The target is a bacterial DUF192 domain-containing protein.

Target sequence: MPRIRIINLSKNTVLAENAEPADNFFRRLIGLMGSPCLKAGEGLILKPCNSIHTFFMRFPIDVAFIDRENKIVKIYPCLPAWRLSGIFFNSALCLELPAGTLAITRSQAGDTIQLANNP

Starting minibinder sequence: SKEATIFTLIMIFRGLQTIWFALEELEDELKEEGREGAAEKVRKLKKEVEKKQIAVHSLIEEALQ

Modelled complex:
């Protein structure tokens, strides 16, 4: 299964080396529920997506909502389990990343993201 | 149970989200084909689904309390 590399072009930093696409209804529904962790370099790409939740999760995550022009429109750094995000109708997809990733990569609203197949 | 109620609401919410994006895609296709009347009908449906997403979002927030 190919994995996706997520790059912050605005900051020239890497958000994930091996993110997994969640591009079907059930994968998006389940998300990271029941998972023990999300390792450095991993991530989940929920596409399409305009809202996320962390119900039934066991760890916090970093979240970024991305519009159709690959710009970050909203972030939730270190979002705890058992939370619900807002609804962002201008969002096309959502990134779920290990907690701390957004801070380390200096990622913020307005930054441009690139998704690329990992070789 | 509270957990079962929340999970059911999440399923409904994700279903509405799926429908919303499908309607957005259809609206875009109809506009590209020059079918503006049909695209307008789809846009109105999309707005109704937005209202339902917002309503279910509120129900989830209430269930967490």
């Amino acid at each position: 299964m190919p994995r996706i590399r997520i790059i912050n072009l605005s900051k020239n930093t890497v958000l994930a080396e091996n993110a997994e696409p969640a591009d079907n209804f059930f994968r998006r529904l389940i998300g990271l529920m029941g998972s023990p962790c999300l390792k450095a370099g991993e991530g989940l790409i929920l596409k399409p997506c305009n809202s996320i939740h962390t119900f039934f999760m066991r760890f916090p995550i970093d979240v970024a909502f991305i519009d159709r022009e690959n710009k970050i429109v909203k972030i939730y750094p270190c979002l705890p389990a058992w939370r619900l995000s807002g609804i962002f109708f201008n969002s096309a997809l959502c990134l779920e990343l290990p907690a701390g990733t957004l801070a380390i990569t200096r990622s913020q609203a307005g930054d441009t993201i690139q998704l690329a197949n990992n070789p | 149970s509270k957990e079962a109620t929340i999970f059911t609401l999440i399923m409904i919410f994700r279903g509405l989200q799926t429908i919303w994006f499908a309607l957005e895609e259809l609206e875009d296709e109809l506009k590209e084909e020059g079918r503006e009347g049909a695209a307008e009908k789809v846009r109105k449906l999309k707005k109704e689904v937005e209202k339902k997403q917002i309503a279910v979002h509120s129900l989830i927030e209430e269930a967490l309390q």

All structures and effects described here are predictions from modelling, and none has been checked by experiment.

## Design 1: E24->R

E24->R, in the binder's first helix, increases predicted affinity. The glutamate forms a salt bridge with target R68, whereas arginine lies against that residue and hydrogen bonds to the target backbone at F89 and S91. These new interactions apparently outweigh both the lost ion pair and the closeness of like charges. This design becomes the template, the best so far and the basis for further substitutions.

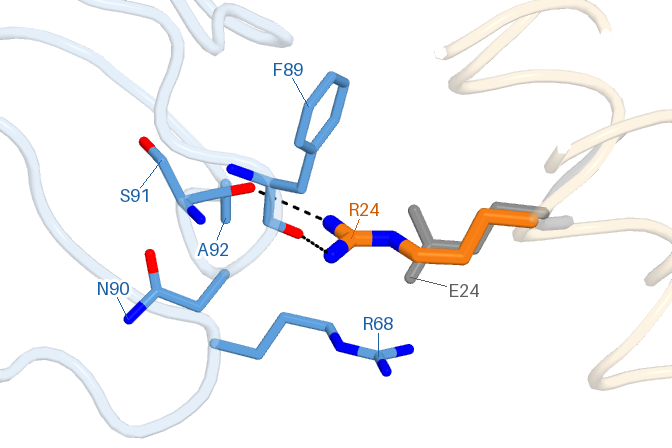
E24->R with the old side chain in gray, the new one in orange, and target R68, F89 and S91 among the residues in blue. The close-ups each come from a single predicted structure, whose polar contacts are dashed; the description keeps to bonds found in a majority of the models.

## Design 2: M11->F and T18->D

Together, M11->F and T18->D in helix 1 are predicted to strengthen binding. Phenylalanine keeps the methionine's contact with target L29 and adds F25, while binder F7 also reaches L29. T18 only grazes target F25 and R28, but aspartate forms a salt bridge with R28. Either the added packing or the charge pairing could be responsible, and both substitutions enter the template.

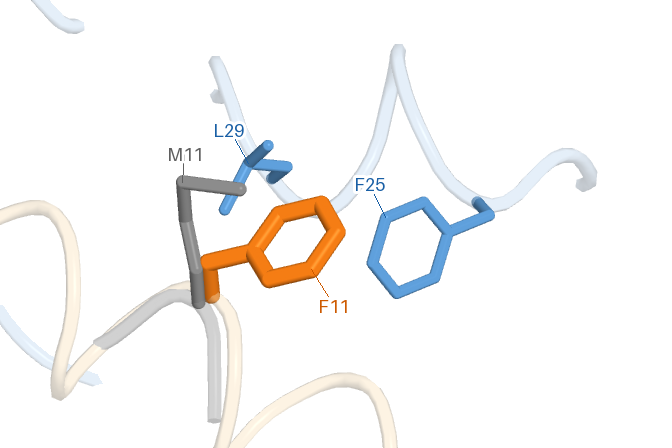
M11->F beside target F25 and L29.

## Design 3: Q17->Y and F21->Q

Predicted affinity decreases sharply with Q17->Y and F21->Q. In the template's first helix, Q17 hydrogen bonds to the backbone of target N50 and S51, and F21 covers target P48, C49, N50, S91 and A92. The variant cannot be placed reliably on the target, so its contacts are unknown, although disturbing both sets of interactions is a plausible cause. Neither substitution is kept.

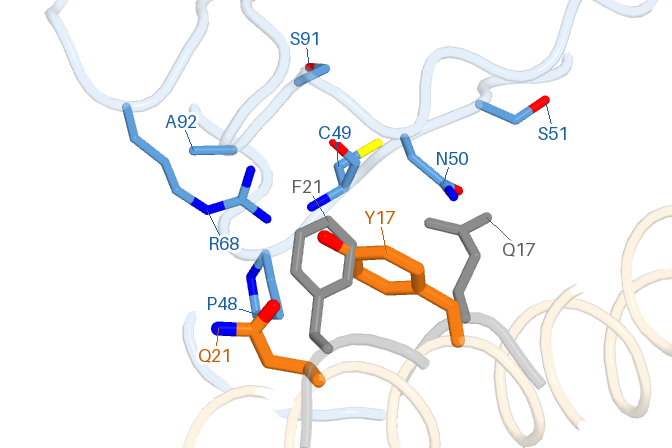
Q17->Y and F21->Q with target P48 to S51, S91 and A92.

## Design 4: D18->L and E50->R

Combining D18->L with E50->R, in helix 2, is predicted to weaken binding. Leucine gives up the salt bridge to target R28 and makes little contact in return, and binder F21 loses target A92. Arginine rests on target F89, as the glutamate does. The missing salt bridge is a likely cost, but E50->R may contribute too. The template stands.

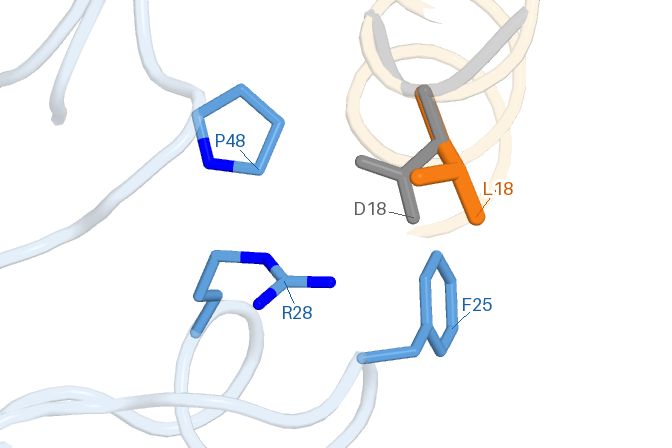
D18->L near target F25, R28 and P48.

## Design 5: E50->V

On its own, E50->V decreases predicted affinity. Valine still touches target F89, but nearby binder Q53 exchanges its hydrogen bond to target N50 for contact with F89. The penalty may therefore be indirect, arising through a neighbour on helix 2. The binder keeps E50.

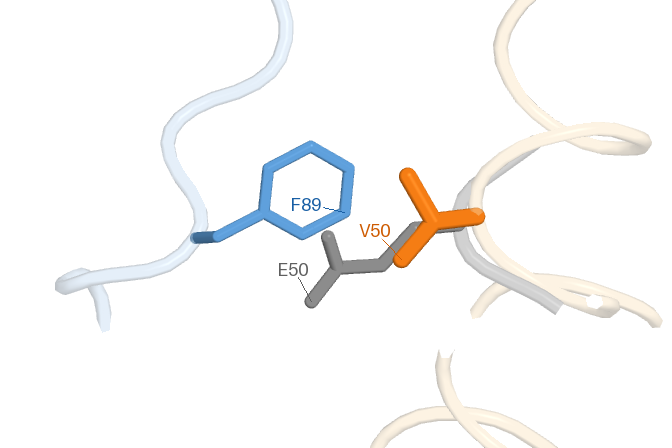
E50->V next to target F89.

## Design 6: I10->L and R14->V

With I10->L and R14->V in helix 1, predicted affinity increases. Leucine sits against target H53 and F55, just as isoleucine does. Valine retains the arginine's contacts with target F25 and L29 but loses its hydrogen bond to the S51 backbone, and binder F11 shifts from target L29 to F26. A compact residue may suit position 14, or leucine's shape may fit position 10 better; the pair cannot be separated here. Both are carried forward.

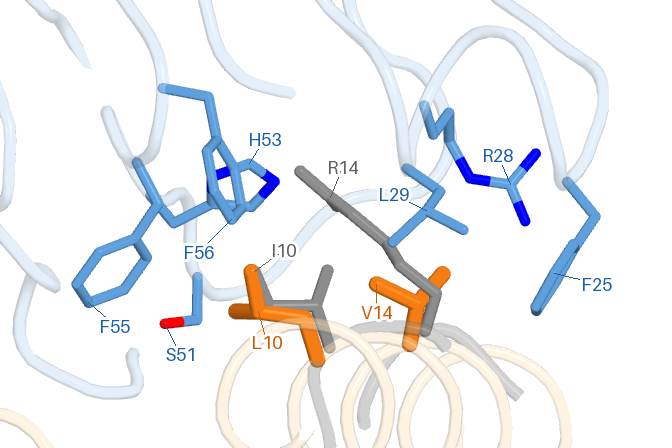
I10->L and R14->V with target F25, L29, S51, H53 and F55.

## Design 7: L10->Q and F21->S

The substitutions L10->Q and F21->S are predicted to weaken binding. Glutamine still reaches target H53 and F55, though it brings a polar amide to those rings. Serine retains only P48 of the target patch beneath F21. Binder Q17 also rearranges, trading its backbone hydrogen bond with target S51 for one with P48. Reduced hydrophobic burial probably explains the result, and the template is unchanged.

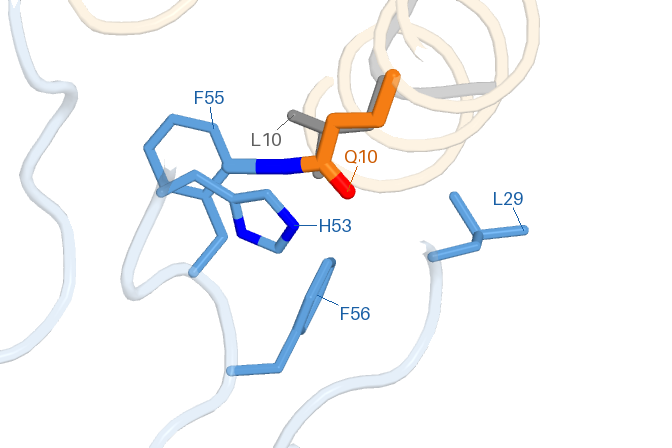
L10->Q among target L29, H53, F55 and F56.

## Design 8: E50->W

E50->W lowers predicted affinity. The indole spans target I87 as well as F89, but binder I54 loses its own contact with F89. Tryptophan may simply displace a useful neighbour. Since valine also fares worse than glutamate, extra hydrophobicity seems to offer no advantage at this position, and E50 stays.

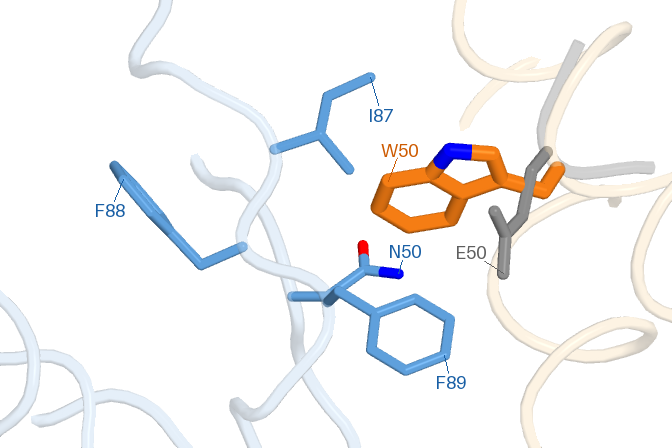
E50->W alongside target I87, F88 and F89.

## Design 9: V14->T

Predicted affinity is essentially unchanged by V14->T. Threonine has nearly the same branched shape as valine and meets the same target residues, F25 and L29. Its hydroxyl is tolerated, suggesting that the site does not need a purely nonpolar side chain. The template retains valine.

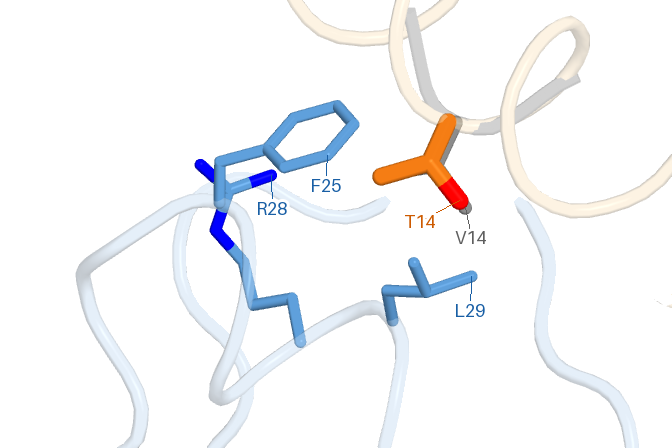
V14->T facing target F25, R28 and L29.

## Design 10: F21->Q

F21->Q alone is predicted to weaken binding. Glutamine touches target P48 but lets go of C49, N50, S91 and A92, and a new contact between binder W20 and target N50 does not make up the difference. The broad phenyl ring appears to bridge these two target segments in a way that a flexible polar chain cannot. F21 remains.

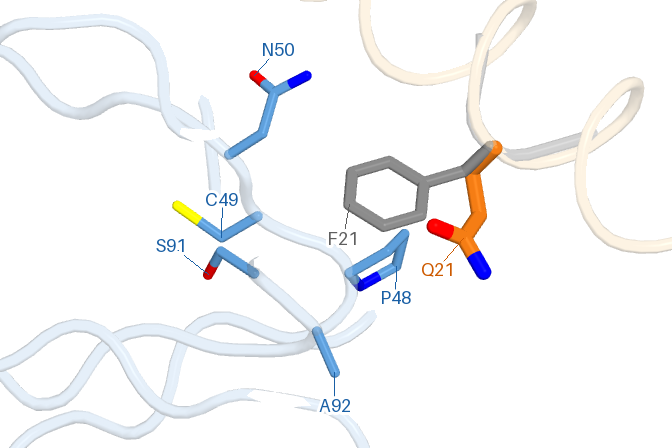
F21->Q with target P48, C49, N50, S91 and A92.

## Design 11: V14->L and Q53->V

Pairing V14->L in helix 1 with Q53->V in helix 2 decreases predicted affinity. Leucine adds target R28 to the contacts with F25 and L29. Valine at 53 keeps target I87 and gains F89, but cannot hydrogen bond to N50. Binder Q17 also switches from the backbone of target N50 to its side chain and loses its packing against C49 and N50. The disturbed polar network may cost more than the added packing returns, and both substitutions are dropped.

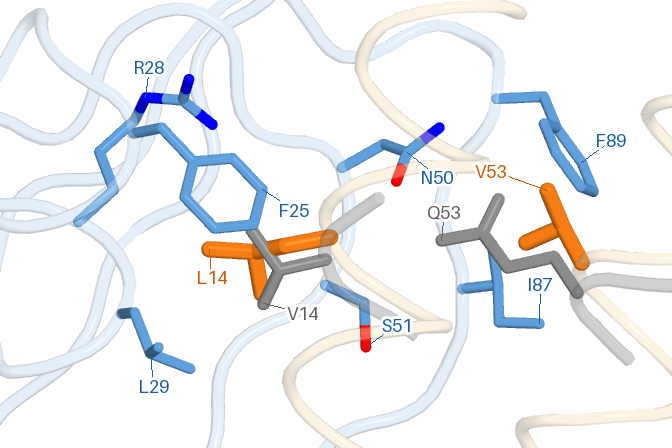
V14->L and Q53->V with target F25, R28, L29, N50, I87 and F89.

## Design 12: F11->V

F11->V leaves predicted binding about where it is. Phenylalanine lies against target F25 and F26, and valine against F25 and L29. This helical patch of the target seems to accept hydrophobic side chains of different sizes, with no requirement for a ring. The template keeps F11.

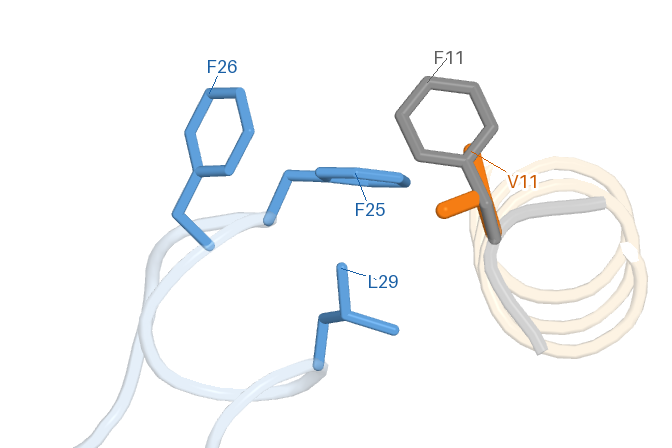
F11->V beside target F25, F26 and L29.

## Design 13: W20->F

There is no appreciable change in predicted affinity with W20->F in helix 1. Either ring rests against target F89, although binder F21 loses its contact with target A92 in the variant. The smaller aromatic evidently supplies enough of the same packing. W20 is retained.

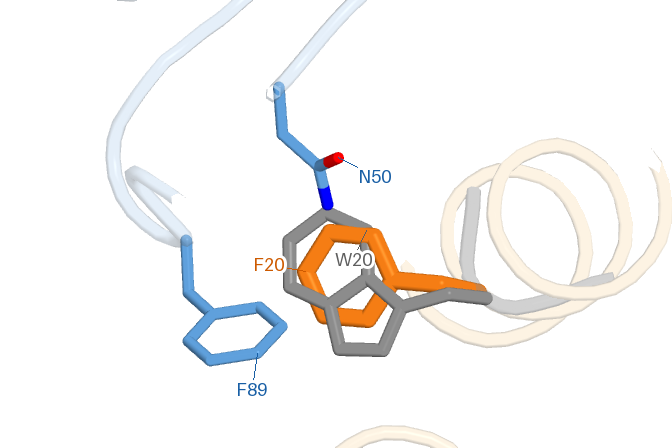
W20->F near target N50 and F89.

## Design 14: R24->W and E61->Y

The design carrying R24->W and E61->Y is predicted to bind more weakly. Tryptophan still leans on target R68 but lacks the arginine's hydrogen bonds to the F89 and S91 backbone, and binder F21 loses target S91. Position 61, in helix 2, hardly reaches target L84 with either side chain. The lost hydrogen bonds are thus the likelier cause, in keeping with design 1. Neither change is adopted.

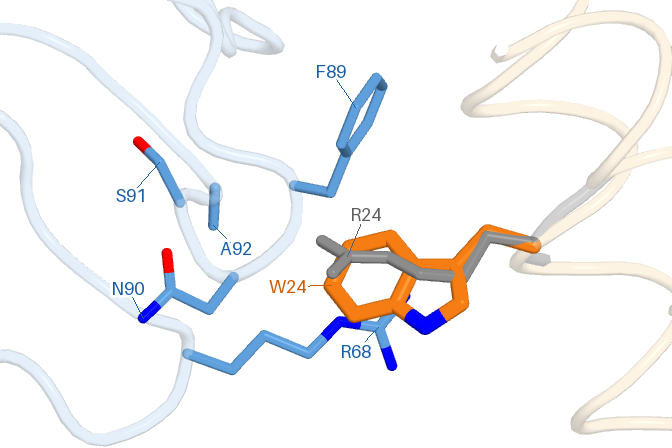
R24->W with target R68, F89 and S91.

## Design 15: E3->F and W20->A

Predicted affinity falls when E3->F accompanies W20->A. At the start of helix 1, phenylalanine keeps the contact with target F56 and adds W82. Alanine, however, is too short to reach target F89, and binder Q53 loses target I87. Removing the ring at position 20 probably outweighs any gain at position 3, though neither is tested alone. The template stays as it is.

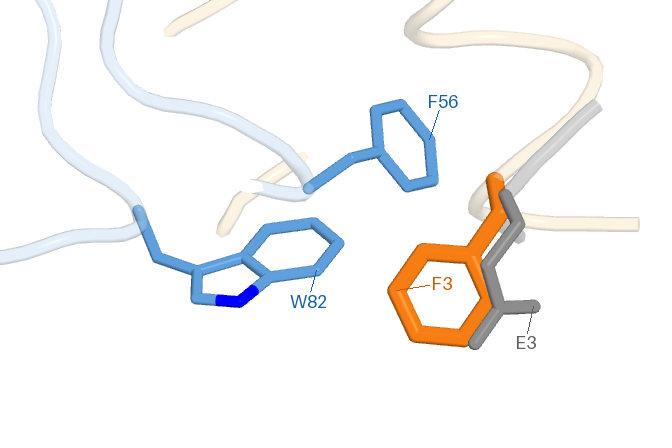
E3->F next to target F56 and W82.

## Design 16: L64->A

L64->A, near the end of helix 2, is predicted to strengthen binding. Alanine maintains the leucine's contact with target F55, and binder I6 now reaches target F56. A smaller residue might let this end of the binder settle more comfortably, but the contacts do not fully explain the gain. A64 joins the template.

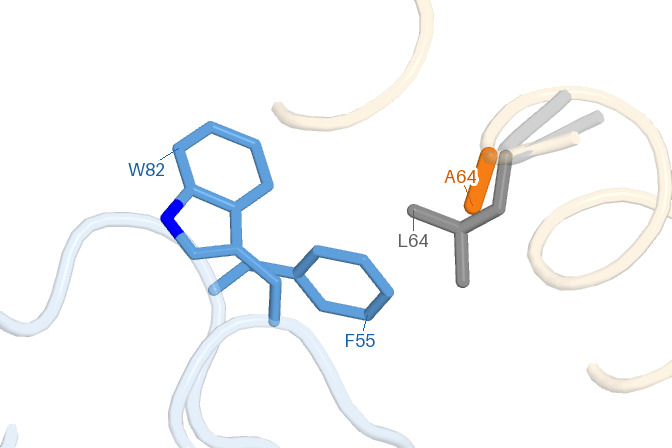
L64->A near target F55 and W82.

## Design 17: L10->K and F21->L

Introducing L10->K and F21->L greatly decreases predicted affinity. Lysine hydrogen bonds to target H53 and the L29 backbone, but abandons F55 and brings a charge into largely hydrophobic surroundings. Leucine at 21 holds only target P48, and binder F7, F11 and Q17 also lose some packing. The new hydrogen bonds probably cannot repay the cost of desolvating lysine and removing the ring. Neither substitution goes forward.

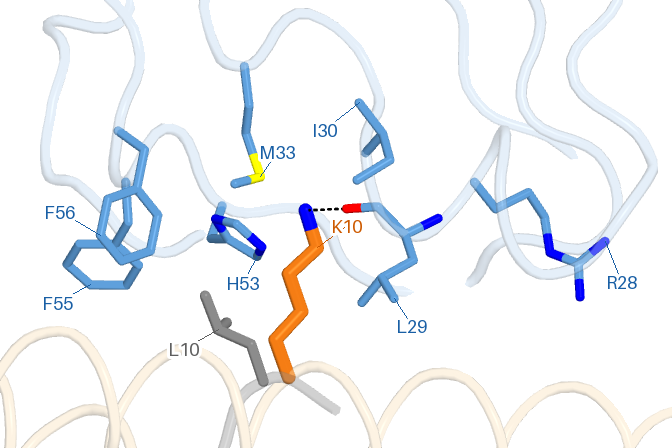
L10->K among target L29, M33, H53 and F55.

## Design 18: L10->A and W20->R

L10->A with W20->R is predicted to weaken binding severely. Alanine loses target F55 and only brushes L29 and H53, presumably leaving a gap. Arginine preserves the contact with target F89 and adds a hydrogen bond to its backbone. Elsewhere, binder I6 and F7 lose packing, and Q17 loses its bond to target S51. The contacts point mainly to position 10, although W20->R may share the blame. The template keeps L10 and W20.

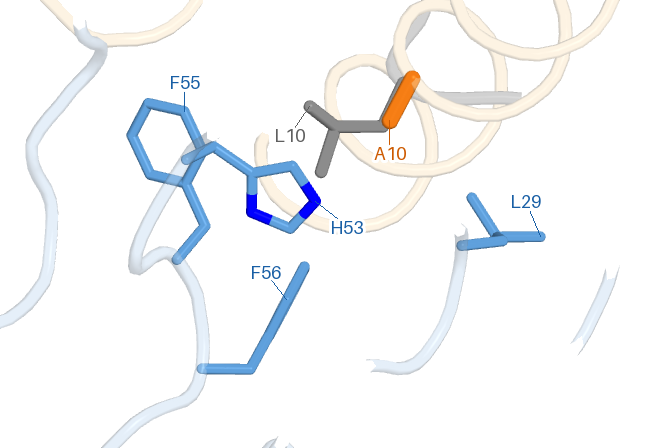
L10->A with target L29, H53, F55 and F56.

## Design 19: Q17->K

The single substitution Q17->K causes a large decrease in predicted affinity. Lysine still touches target N50 and bonds to the S51 backbone, but loses the N50 backbone hydrogen bond and the contact with C49. On helix 2, binder Q53 and I54 lose target I87 and F89, respectively. Glutamine's neutral amide can both donate and accept hydrogen bonds, which likely suits this stretch of backbone better than a charged group that only donates. Q17 is kept.

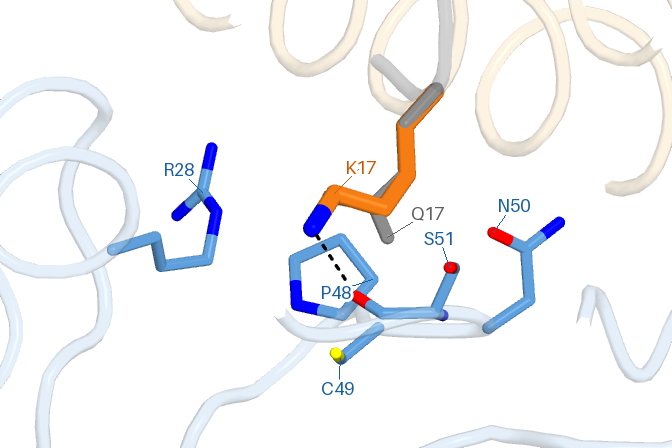
Q17->K beside target P48, C49, N50 and S51.

## The final design

Design 16 is the best of the series, with a predicted affinity far above that of the starting sequence. It carries I10->L, M11->F, R14->V, T18->D, E24->R and L64->A, and its interface is modelled with confidence.

Final sequence: SKEATIFTLLFIFVGLQDIWFALRELEDELKEEGREGAAEKVRKLKKEVEKKQIAVHSLIEEAAQ

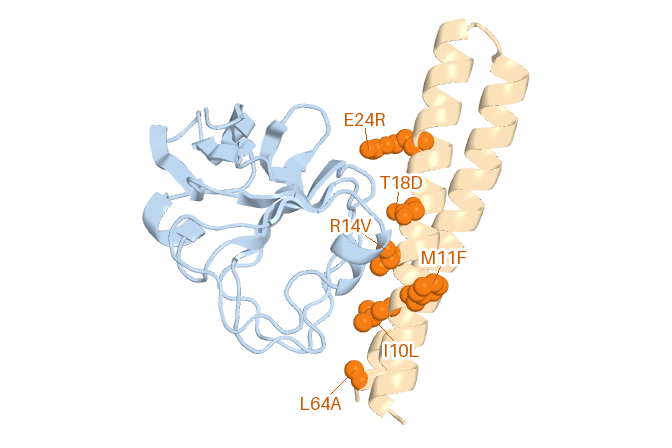
The final complex, with the target in pale blue, the binder in pale orange and the side chains that differ from the start as orange spheres.

## What this target wants from a binder

The predictions favor an interface carried mainly by helix 1, with hydrophobic packing around hydrogen bonds to the target backbone. The clearest preferences are glutamine at 17 for target N50 and S51, phenylalanine at 21 to span target P48 to N50 together with S91 and A92, and arginine at 24 for the backbone of target F89 and S91, despite nearby R68.

Evidence that rests partly or wholly on paired substitutions favors leucine at 10 against target H53 and F55, an aromatic ring at 20 against F89, and aspartate at 18 opposite R28. Facing target F25 and its neighbours, position 11 accepts phenylalanine or valine, and position 14 a compact valine or threonine. On helix 2, the models prefer glutamate at 50, alanine over leucine at 64, and probably glutamine at 53 for its bond to target N50.

The predictions argue against lysine at 17, replacing the ring at 21, and hydrophobic replacements at 50, and, less directly, against polar, charged or very small residues at 10. Extra contacts alone do not ensure higher predicted affinity, particularly when they displace a neighbour's packing or hydrogen bonds.